# Designing a minibinder for a fimbrial biogenesis chaperone

A protein strand with an exposed edge poses two chemical problems. Its backbone needs hydrogen-bond partners, while the oily side chains along it need cover from water. Our target, a fimbrial biogenesis chaperone from an unclassified Acinetobacter, offers such an edge to a 65-residue minibinder. The structures here are predictions, and each verdict on binding is computed from them rather than measured.

Target sequence: MKKIIAFLISSICYVSGTQAGVSVDPVQMYILNQGKQKSTTVTLESKDEAEKRIFEIKAFKWTQKDNGENVLEPDNSLIINPKNFILQPNGKQTVRVGFNRPIESVLNGQQEGTWRIMIDEIPQAVKESSVNFLMSFNLPLFVGKLTKITKHAKRHFWLNDVCTCHGLLPSHSA

Starting binder: MPKYFRIIVEGEGEKDFKRLFKKLKKLKKKLNENGDDSDEAIEKRKEELEEMLKGEPFTVKIEIE

A model of the two together, with the target as the first chain:
Amino acid sequence: MKKIIAFLISSICYVSGTQAGVSVDPVQMYILNQGKQKSTTVTLESKDEAEKRIFEIKAFKWTQKDNGENVLEPDNSLIINPKNFILQPNGKQTVRVGFNRPIESVLNGQQEGTWRIMIDEIPQAVKESSVNFLMSFNLPLFVGKLTKITKHAKRHFWLNDVCTCHGLLPSHSA
Amino acid sequence: MPKYFRIIVEGEGEKDFKRLFKKLKKLKKKLNENGDDSDEAIEKRKEELEEMLKGEPFTVKIEIE
Repeated sequence: MKKIIAFLISSICYVSGTQAGVSVDPVQMYILNQGKQKSTTVTLESKDEAEKRIFEIKAFKWTQKDNGENVLEPDNSLIINPKNFILQPNGKQTVRVGFNRPIESVLNGQQEGTWRIMIDEIPQAVKESSVNFLMSFNLPLFVGKLTKITKHAKRHFWLNDVCTCHGLLPSHSA
Repeated sequence: MPKYFRIIVEGEGEKDFKRLFKKLKKLKKKLNENGDDSDEAIEKRKEELEEMLKGEPFTVKIEIE
């Protein structure tokens, strides 16, 4: 009888240290070496989760109007591999993103371009679940040469500060 | 009717989402233990989640699906 009590206490101790989550690395993506580098990667890792997750990845061309409004448009120039995957418990998945044509032609004479990579969790068939969370990771992809103006716009976009990211920035950045 | 909260994270300011996942795990457990899955309860929980996440060092958007 006393041995059964000790066994139950040991089982409780083994469960108490579990921490579930998904990590994403990097959270900002770059393809900076025009002509030499045409792709980059992002890695998702599952830690201490009991269930698999299913992800789908889409890319959008990201631009900004003169009034500071963000515009996202579907993009066919970016190759994503894999476009879908299962992230197993304690598993790891690397996703490669790159272009299907020379970066110079993708940028169409511009020094730099920006994309958003959306990594969306897909609902799974569940028998008894009532409420669940789906994760989405919205990651920027910067392509070409970074400029001082691009770095400032990048920082202020995620702060939603219209005064600093508005199209009224001085034109001397050309 | 689907009962999914899509948590959209923009990673530009922070790499470590461990705290977010910890909060979400706690909330999911609370929502499912109470058993109240009415539309009114779901909307109330979305507001609670939005308030809980306001202090995070990254932008989070929540959509009900």

At the outset, the binder's first strand pairs with the target's strand from Asn132 to Asn138, and its first helix covers the target's Phe133, Met135 and Phe137. Each candidate is compared with the parent, the best design so far. Substitutions always refer to the binder.

## Glu12 to Gln

Does Glu12 to Gln represent an improvement in predicted binding?

Result: No, it is neither better nor worse, and the parent stays. Glu12, in a loop, forms a salt bridge with the target's Arg116 and rests against Trp158. Neutral Gln gives up the bridge and only grazes Trp158, which suggests that this charge pair is dispensable.

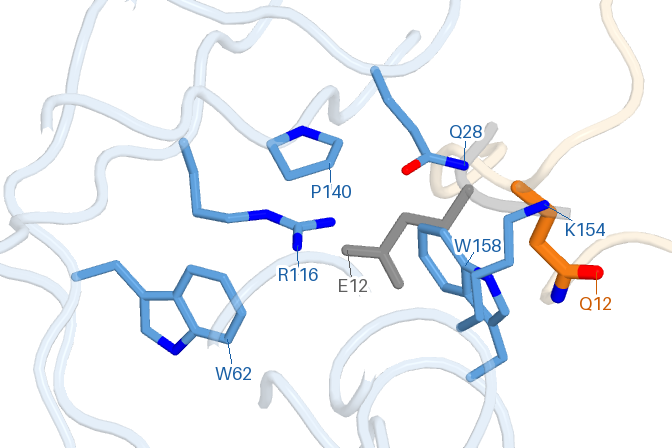
Glu12 to Gln near the target's Arg116 and Trp158, with the old side chain gray, the new one orange and target residues blue. Here and below, any dashes link polar atoms that lie close in one sampled model; the text goes by what most predictions agree on, which may be fewer bonds.

## Glu65 to Ala

Would Glu65 to Ala tighten or loosen the modelled grip?

Result: Neither, likely, so the parent stands. This terminal residue only brushes the target's Leu134, and shortening it removes little.

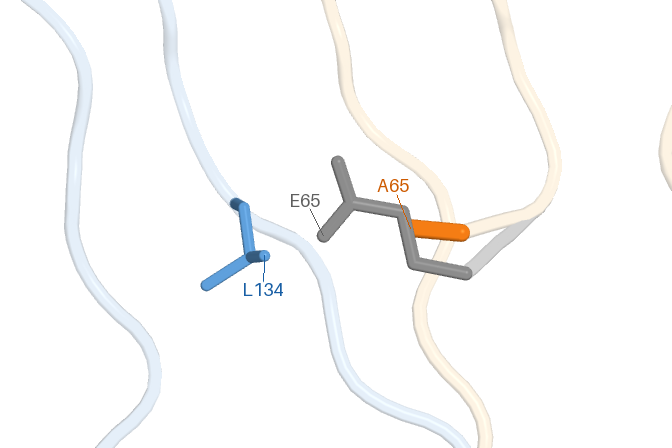
Glu65 to Ala, with the target's Leu134.

## Lys3 to Arg

Could Lys3 to Arg give the binder a tighter predicted hold?

Result: Yes, a tighter hold, and this candidate becomes the parent. Lys3, early in the first strand, makes only glancing contact, whereas Arg3 forms backbone hydrogen bonds with the target's Ser130 and Asn132. The binder's Leu31 also reaches the target's Phe133. Since the new bonds use the backbone, Arg may help by settling the strand's position.

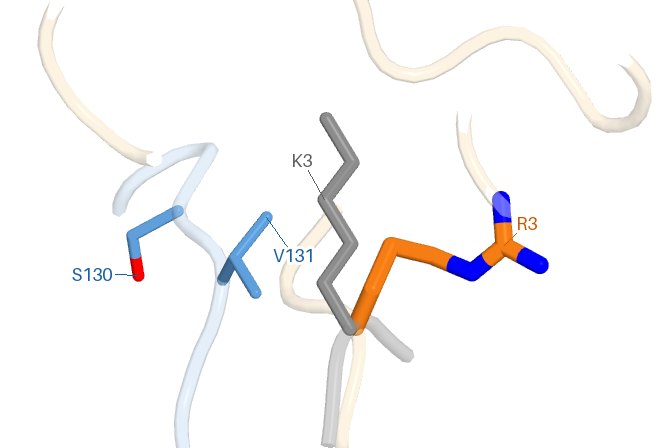
Lys3 to Arg, with the target's Ser130 and Val131.

## Ile7 to Thr

Does Ile7 to Thr strengthen binding in the model?

Result: No, it gets weaker, and Ile7 stays. Thr preserves the strand's backbone bonds and contact with the target's Met135 but loses Phe133. A smaller, more polar side chain probably covers this oily patch less well. The binder's Glu10 also trades the target's Asn138 for Arg116, His156 and Phe157.

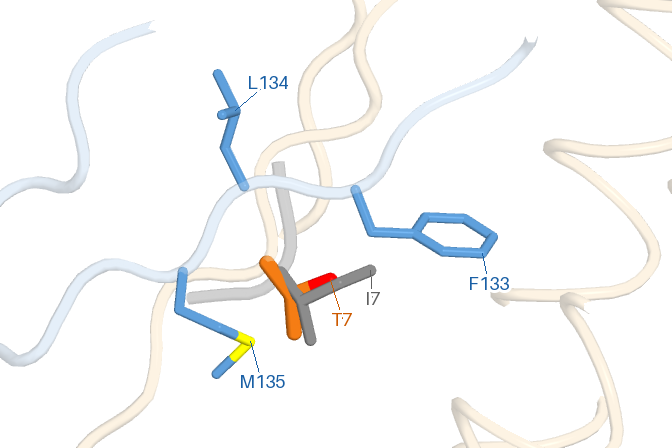
Ile7 to Thr, with the target's Phe133, Leu134 and Met135.

## Pro2 to Ala and Glu14 to Lys

If we make Pro2 to Ala and Glu14 to Lys, do we lose predicted affinity?

Result: No, it stays level, and the parent is kept. Both are loop positions. Ala2 loosens proline's contact with the target's Val126, while Lys14 skims Val27 where Glu had no steady partner. A new backbone bond from the binder's Met1 to the target's Ser130 may compensate.

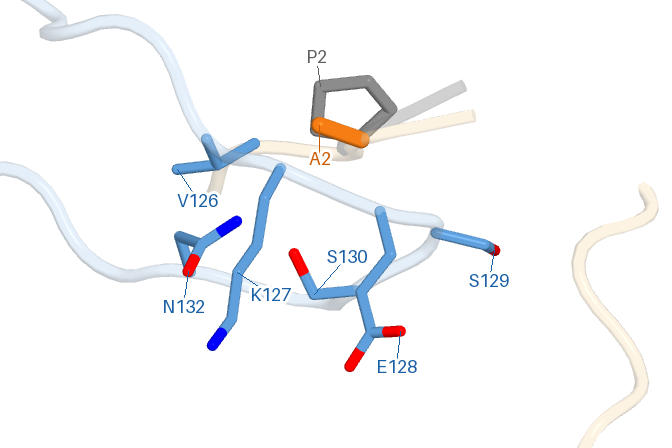
Pro2 to Ala, with the target's Val126, Ser130 and Asn132.

## Lys28 to Pro

Is Lys28 to Pro predicted to improve binding?

Result: No, it is a large regression and is discarded. Lys28 lies against the target's Asn132 and Phe133, and Pro holds neither. Proline also lacks the backbone NH that a helix needs, so it may distort the first helix.

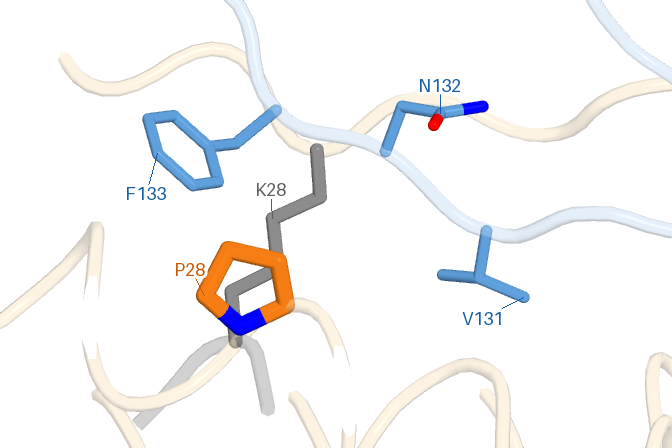
Lys28 to Pro, with the target's Val131, Asn132 and Phe133.

## Gly13 to Thr

Would Gly13 to Thr tighten or loosen the computed grip?

Result: Neither, likely, and the parent remains. This loop glycine grazes the target's Val27, and Thr finds no lasting contact.

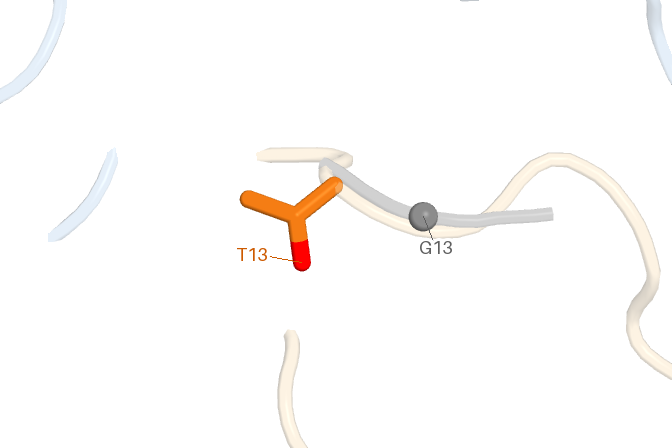
Gly13 to Thr, with no target residue close enough to be drawn.

## Arg3 to Ala, Ile7 to Val and Phe21 to Leu

Could Arg3 to Ala, Ile7 to Val and Phe21 to Leu tighten the modelled hold?

Result: No, the hold is looser, and the set is dropped. Ala3 retains both backbone bonds, so these do not require Arg. Val7, like Thr7, loses the target's Phe133, as does the binder's Leu31. In the first helix, Leu21 keeps the target's Gly21, Val22 and Met135 but misses Arg53. Thinner packing is a plausible cause, though no one substitution can be blamed.

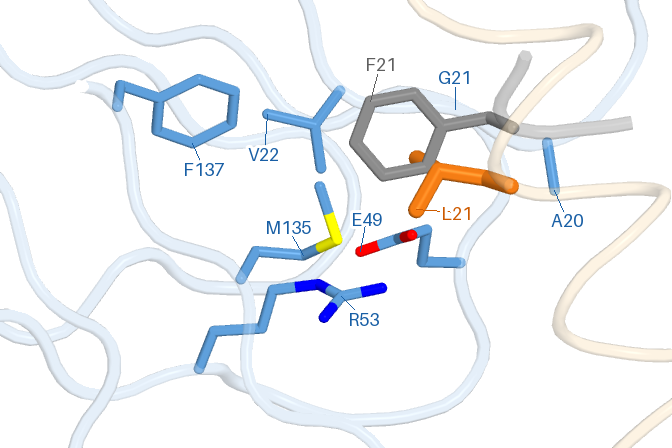
Phe21 to Leu, with the target's Gly21, Val22, Arg53 and Met135.

## Glu14 to Asn and Asp37 to Ile

Do Glu14 to Asn and Asp37 to Ile strengthen predicted binding?

Result: Yes, greatly, making this the new parent. Asn14 merely brushes the target's Val27. In another loop, Ile37 packs against the target's Ser129, which Asp hardly reached, and the binder's Met1 gains a backbone bond to the target's Glu128. Removing a negative charge near Glu128 and adding a nonpolar contact may both help, but the two substitutions share the credit.

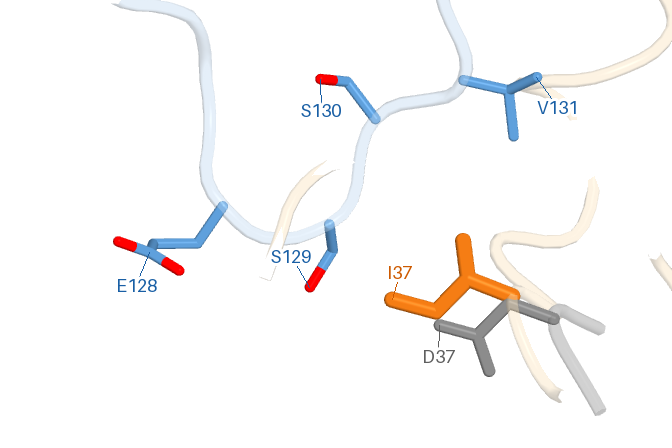
Asp37 to Ile, with the target's Glu128, Ser129, Ser130 and Val131.

## Phe5 to Ser, Leu24 to Glu and Glu65 to Gly

If we make Phe5 to Ser, Leu24 to Glu and Glu65 to Gly, does predicted affinity fall?

Result: Yes, steeply, so the parent stays. Ser5 keeps its strand pairing but loses the target's Val131. Glu24, in the first helix, loses Met135 and puts a charge beside Phe133, while Gly65 gives up only faint contacts. The binder shifts on the target, probably because two nonpolar supports are removed together.

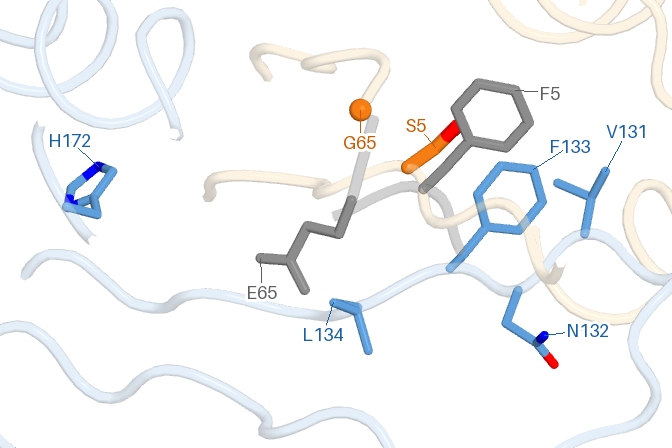
Phe5 to Ser and Glu65 to Gly, with the target's Val131, Phe133, Leu134 and His172.

## Ile37 to Val and Lys61 to Thr

Do Ile37 to Val and Lys61 to Thr improve computed binding?

Result: No, it is much the same, and neither is adopted. Val37 still meets the target's Ser129 and adds Ser130, so a smaller branched side chain appears sufficient. Thr61, in the second strand, loses only a marginal contact with the target's Asp161.

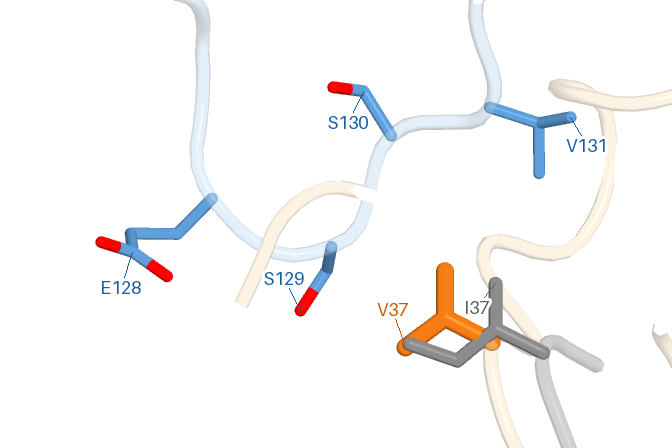
Ile37 to Val, with the target's Ser129 and Ser130.

## Pro2 to Asp, Lys18 to Asn and Phe21 to Leu

Would Pro2 to Asp, Lys18 to Asn and Phe21 to Leu tighten or loosen the predicted grip?

Result: Loosen it, and all are discarded. In the first helix, Asn18 gains packing and a hydrogen bond to the target's Val22 backbone, and Leu21 retains Phe's partners. However, Asp2 loses proline's packing against the target's Val126 and Glu128, perhaps through charge repulsion. The binder's Met1, Leu24 and Ile37 also lose contacts, and these losses may outweigh the gains.

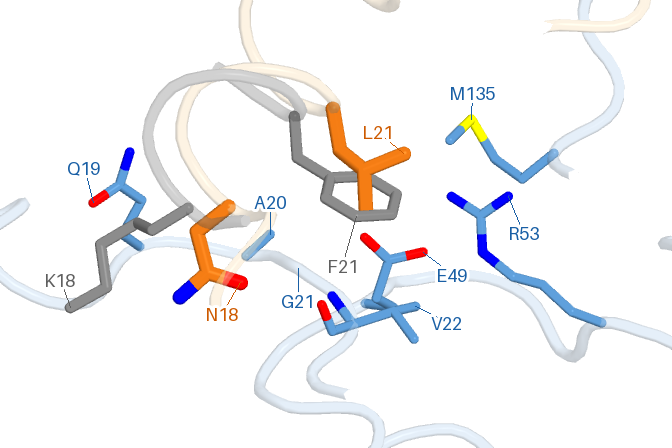
Phe21 to Leu and Lys18 to Asn, with the target's Gln19, Gly21, Val22 and Met135.

## Thr59 to Lys

Could Thr59 to Lys give a tighter hold in the model?

Result: No, the hold stays similar, and Thr59 remains. Thr has no steady partner, and the longer Lys reaches from the second strand only to skim the target around Trp158 and Leu159.

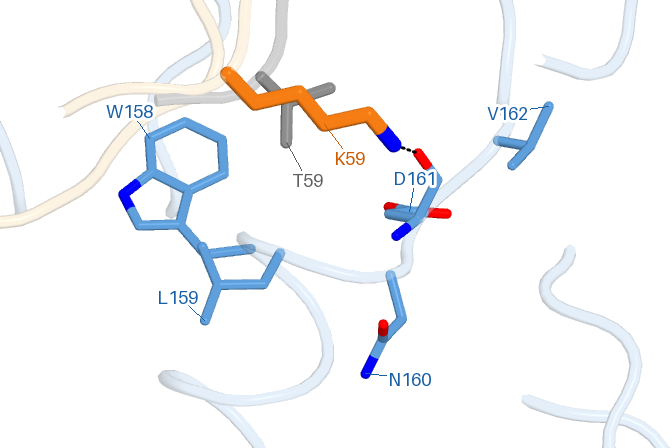
Thr59 to Lys, with the target's Trp158, Leu159, Asn160 and Val162.

## Tyr4 to Phe, Gly11 to Pro and Phe17 to Ile

Do Tyr4 to Phe, Gly11 to Pro and Phe17 to Ile strengthen modelled binding?

Result: Yes, and all three pass into the new parent. In the first strand, Phe4 sheds the hydrogen bond to the target's Gln124 but adds Val126 to its packing. Just past that strand, Pro11 trades a backbone bond to the target's Asn138 for contact with Val27 and Leu139. Helical Ile17 keeps Val24 and Phe137 while releasing Val27. Together they seem to profit from better nonpolar fit.

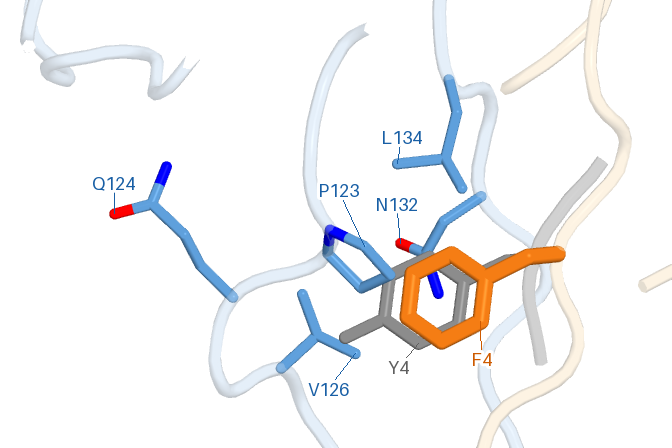
Tyr4 to Phe, with the target's Pro123, Gln124, Val126 and Leu134.

## Val9 to Leu and Lys15 to Glu

If we make Val9 to Leu and Lys15 to Glu, is affinity expected to fall?

Result: No, it holds level, and the parent is retained. Leu9 reproduces valine's strand pairing and contact with the target's Phe137. Helical position 15 has no steady partner with either charge.

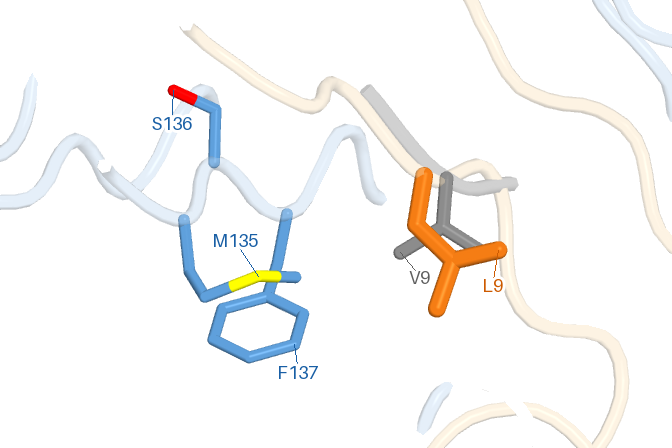
Val9 to Leu, with the target's Met135, Ser136 and Phe137.

## Lys18 to Glu

Does Lys18 to Glu represent a predicted improvement?

Result: No, it is neither better nor worse, so Lys18 stays. Glu loses contact with the target's Gln19, which appears to contribute little.

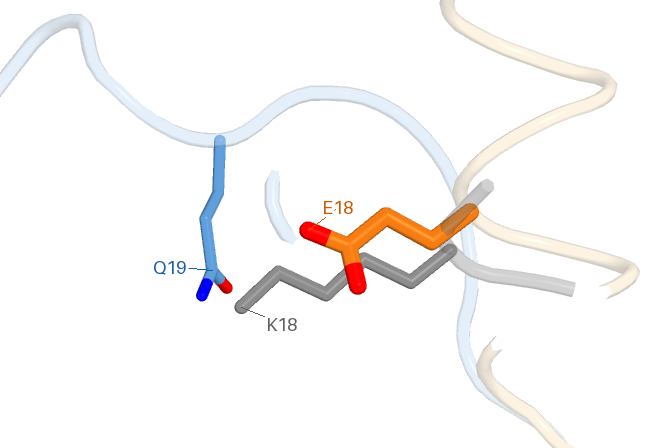
Lys18 to Glu, with the target's Gln19.

## Ile8 to Met, Leu49 to Tyr and Glu65 to Trp

Would Ile8 to Met, Leu49 to Tyr and Glu65 to Trp tighten or loosen the computed grip?

Result: Loosen it sharply, and the parent stands. Met8, in the first strand, keeps the target's Ser136 but loses Leu159. Tyr49 loses the second helix's contact with the target's Phe133, possibly because its ring cannot fit where Leu does. Trp65 now rests on the target's Leu134, but that does not rescue the combination.

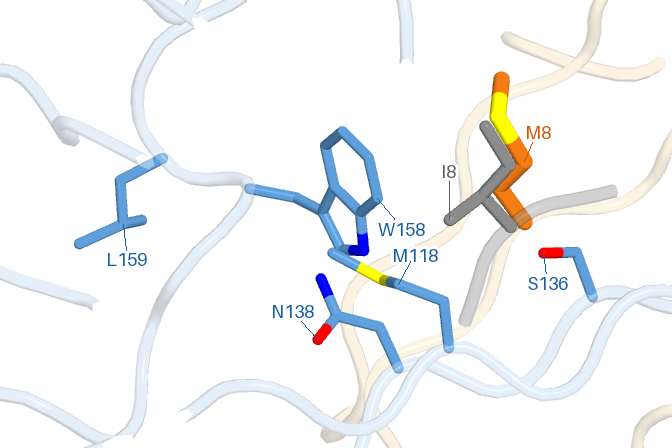
Ile8 to Met, with the target's Ser136, Asn138 and Leu159.

## What this target wants

The best design carries Lys3 to Arg, Tyr4 to Phe, Gly11 to Pro, Glu14 to Asn, Phe17 to Ile and Asp37 to Ile. Its interface is confidently modelled, and its predicted binding is far better than the starting binder's.

Final binder: MPRFFRIIVEPEGNKDIKRLFKKLKKLKKKLNENGDISDEAIEKRKEELEEMLKGEPFTVKIEIE

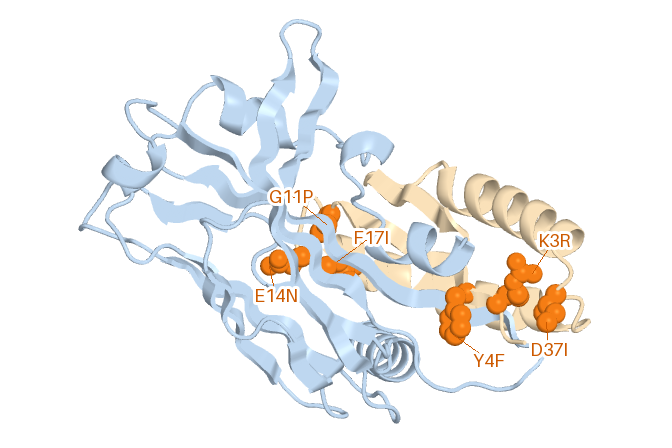
The final complex, with the target pale blue, the binder pale orange and side chains that differ from the start as orange spheres.

The predictions favor a strand that pairs, through binder positions 3, 5, 7 and 9, with the target's backbone from Ser130 to Asn138, with Arg preferred over Lys at 3. They also favor nonpolar cover for the target's Val131, Phe133, Met135 and Phe137, supplied by the binder's Phe5, Ile7, Phe21, Leu24, Leu31 and Leu49. At the margins, the favored combinations have Phe at 4, Pro at 11, Ile at 17, and Ile or Val at 37.

The clearest things to avoid are Thr at 7 and Pro at helical position 28. Polar replacements at 5 and 24, Leu at 21, Met at 8 and Tyr at 49 are also suspect, though they appear only in combinations. Changing the charge at peripheral positions such as 12, 18, 59 and 65 makes little predicted difference.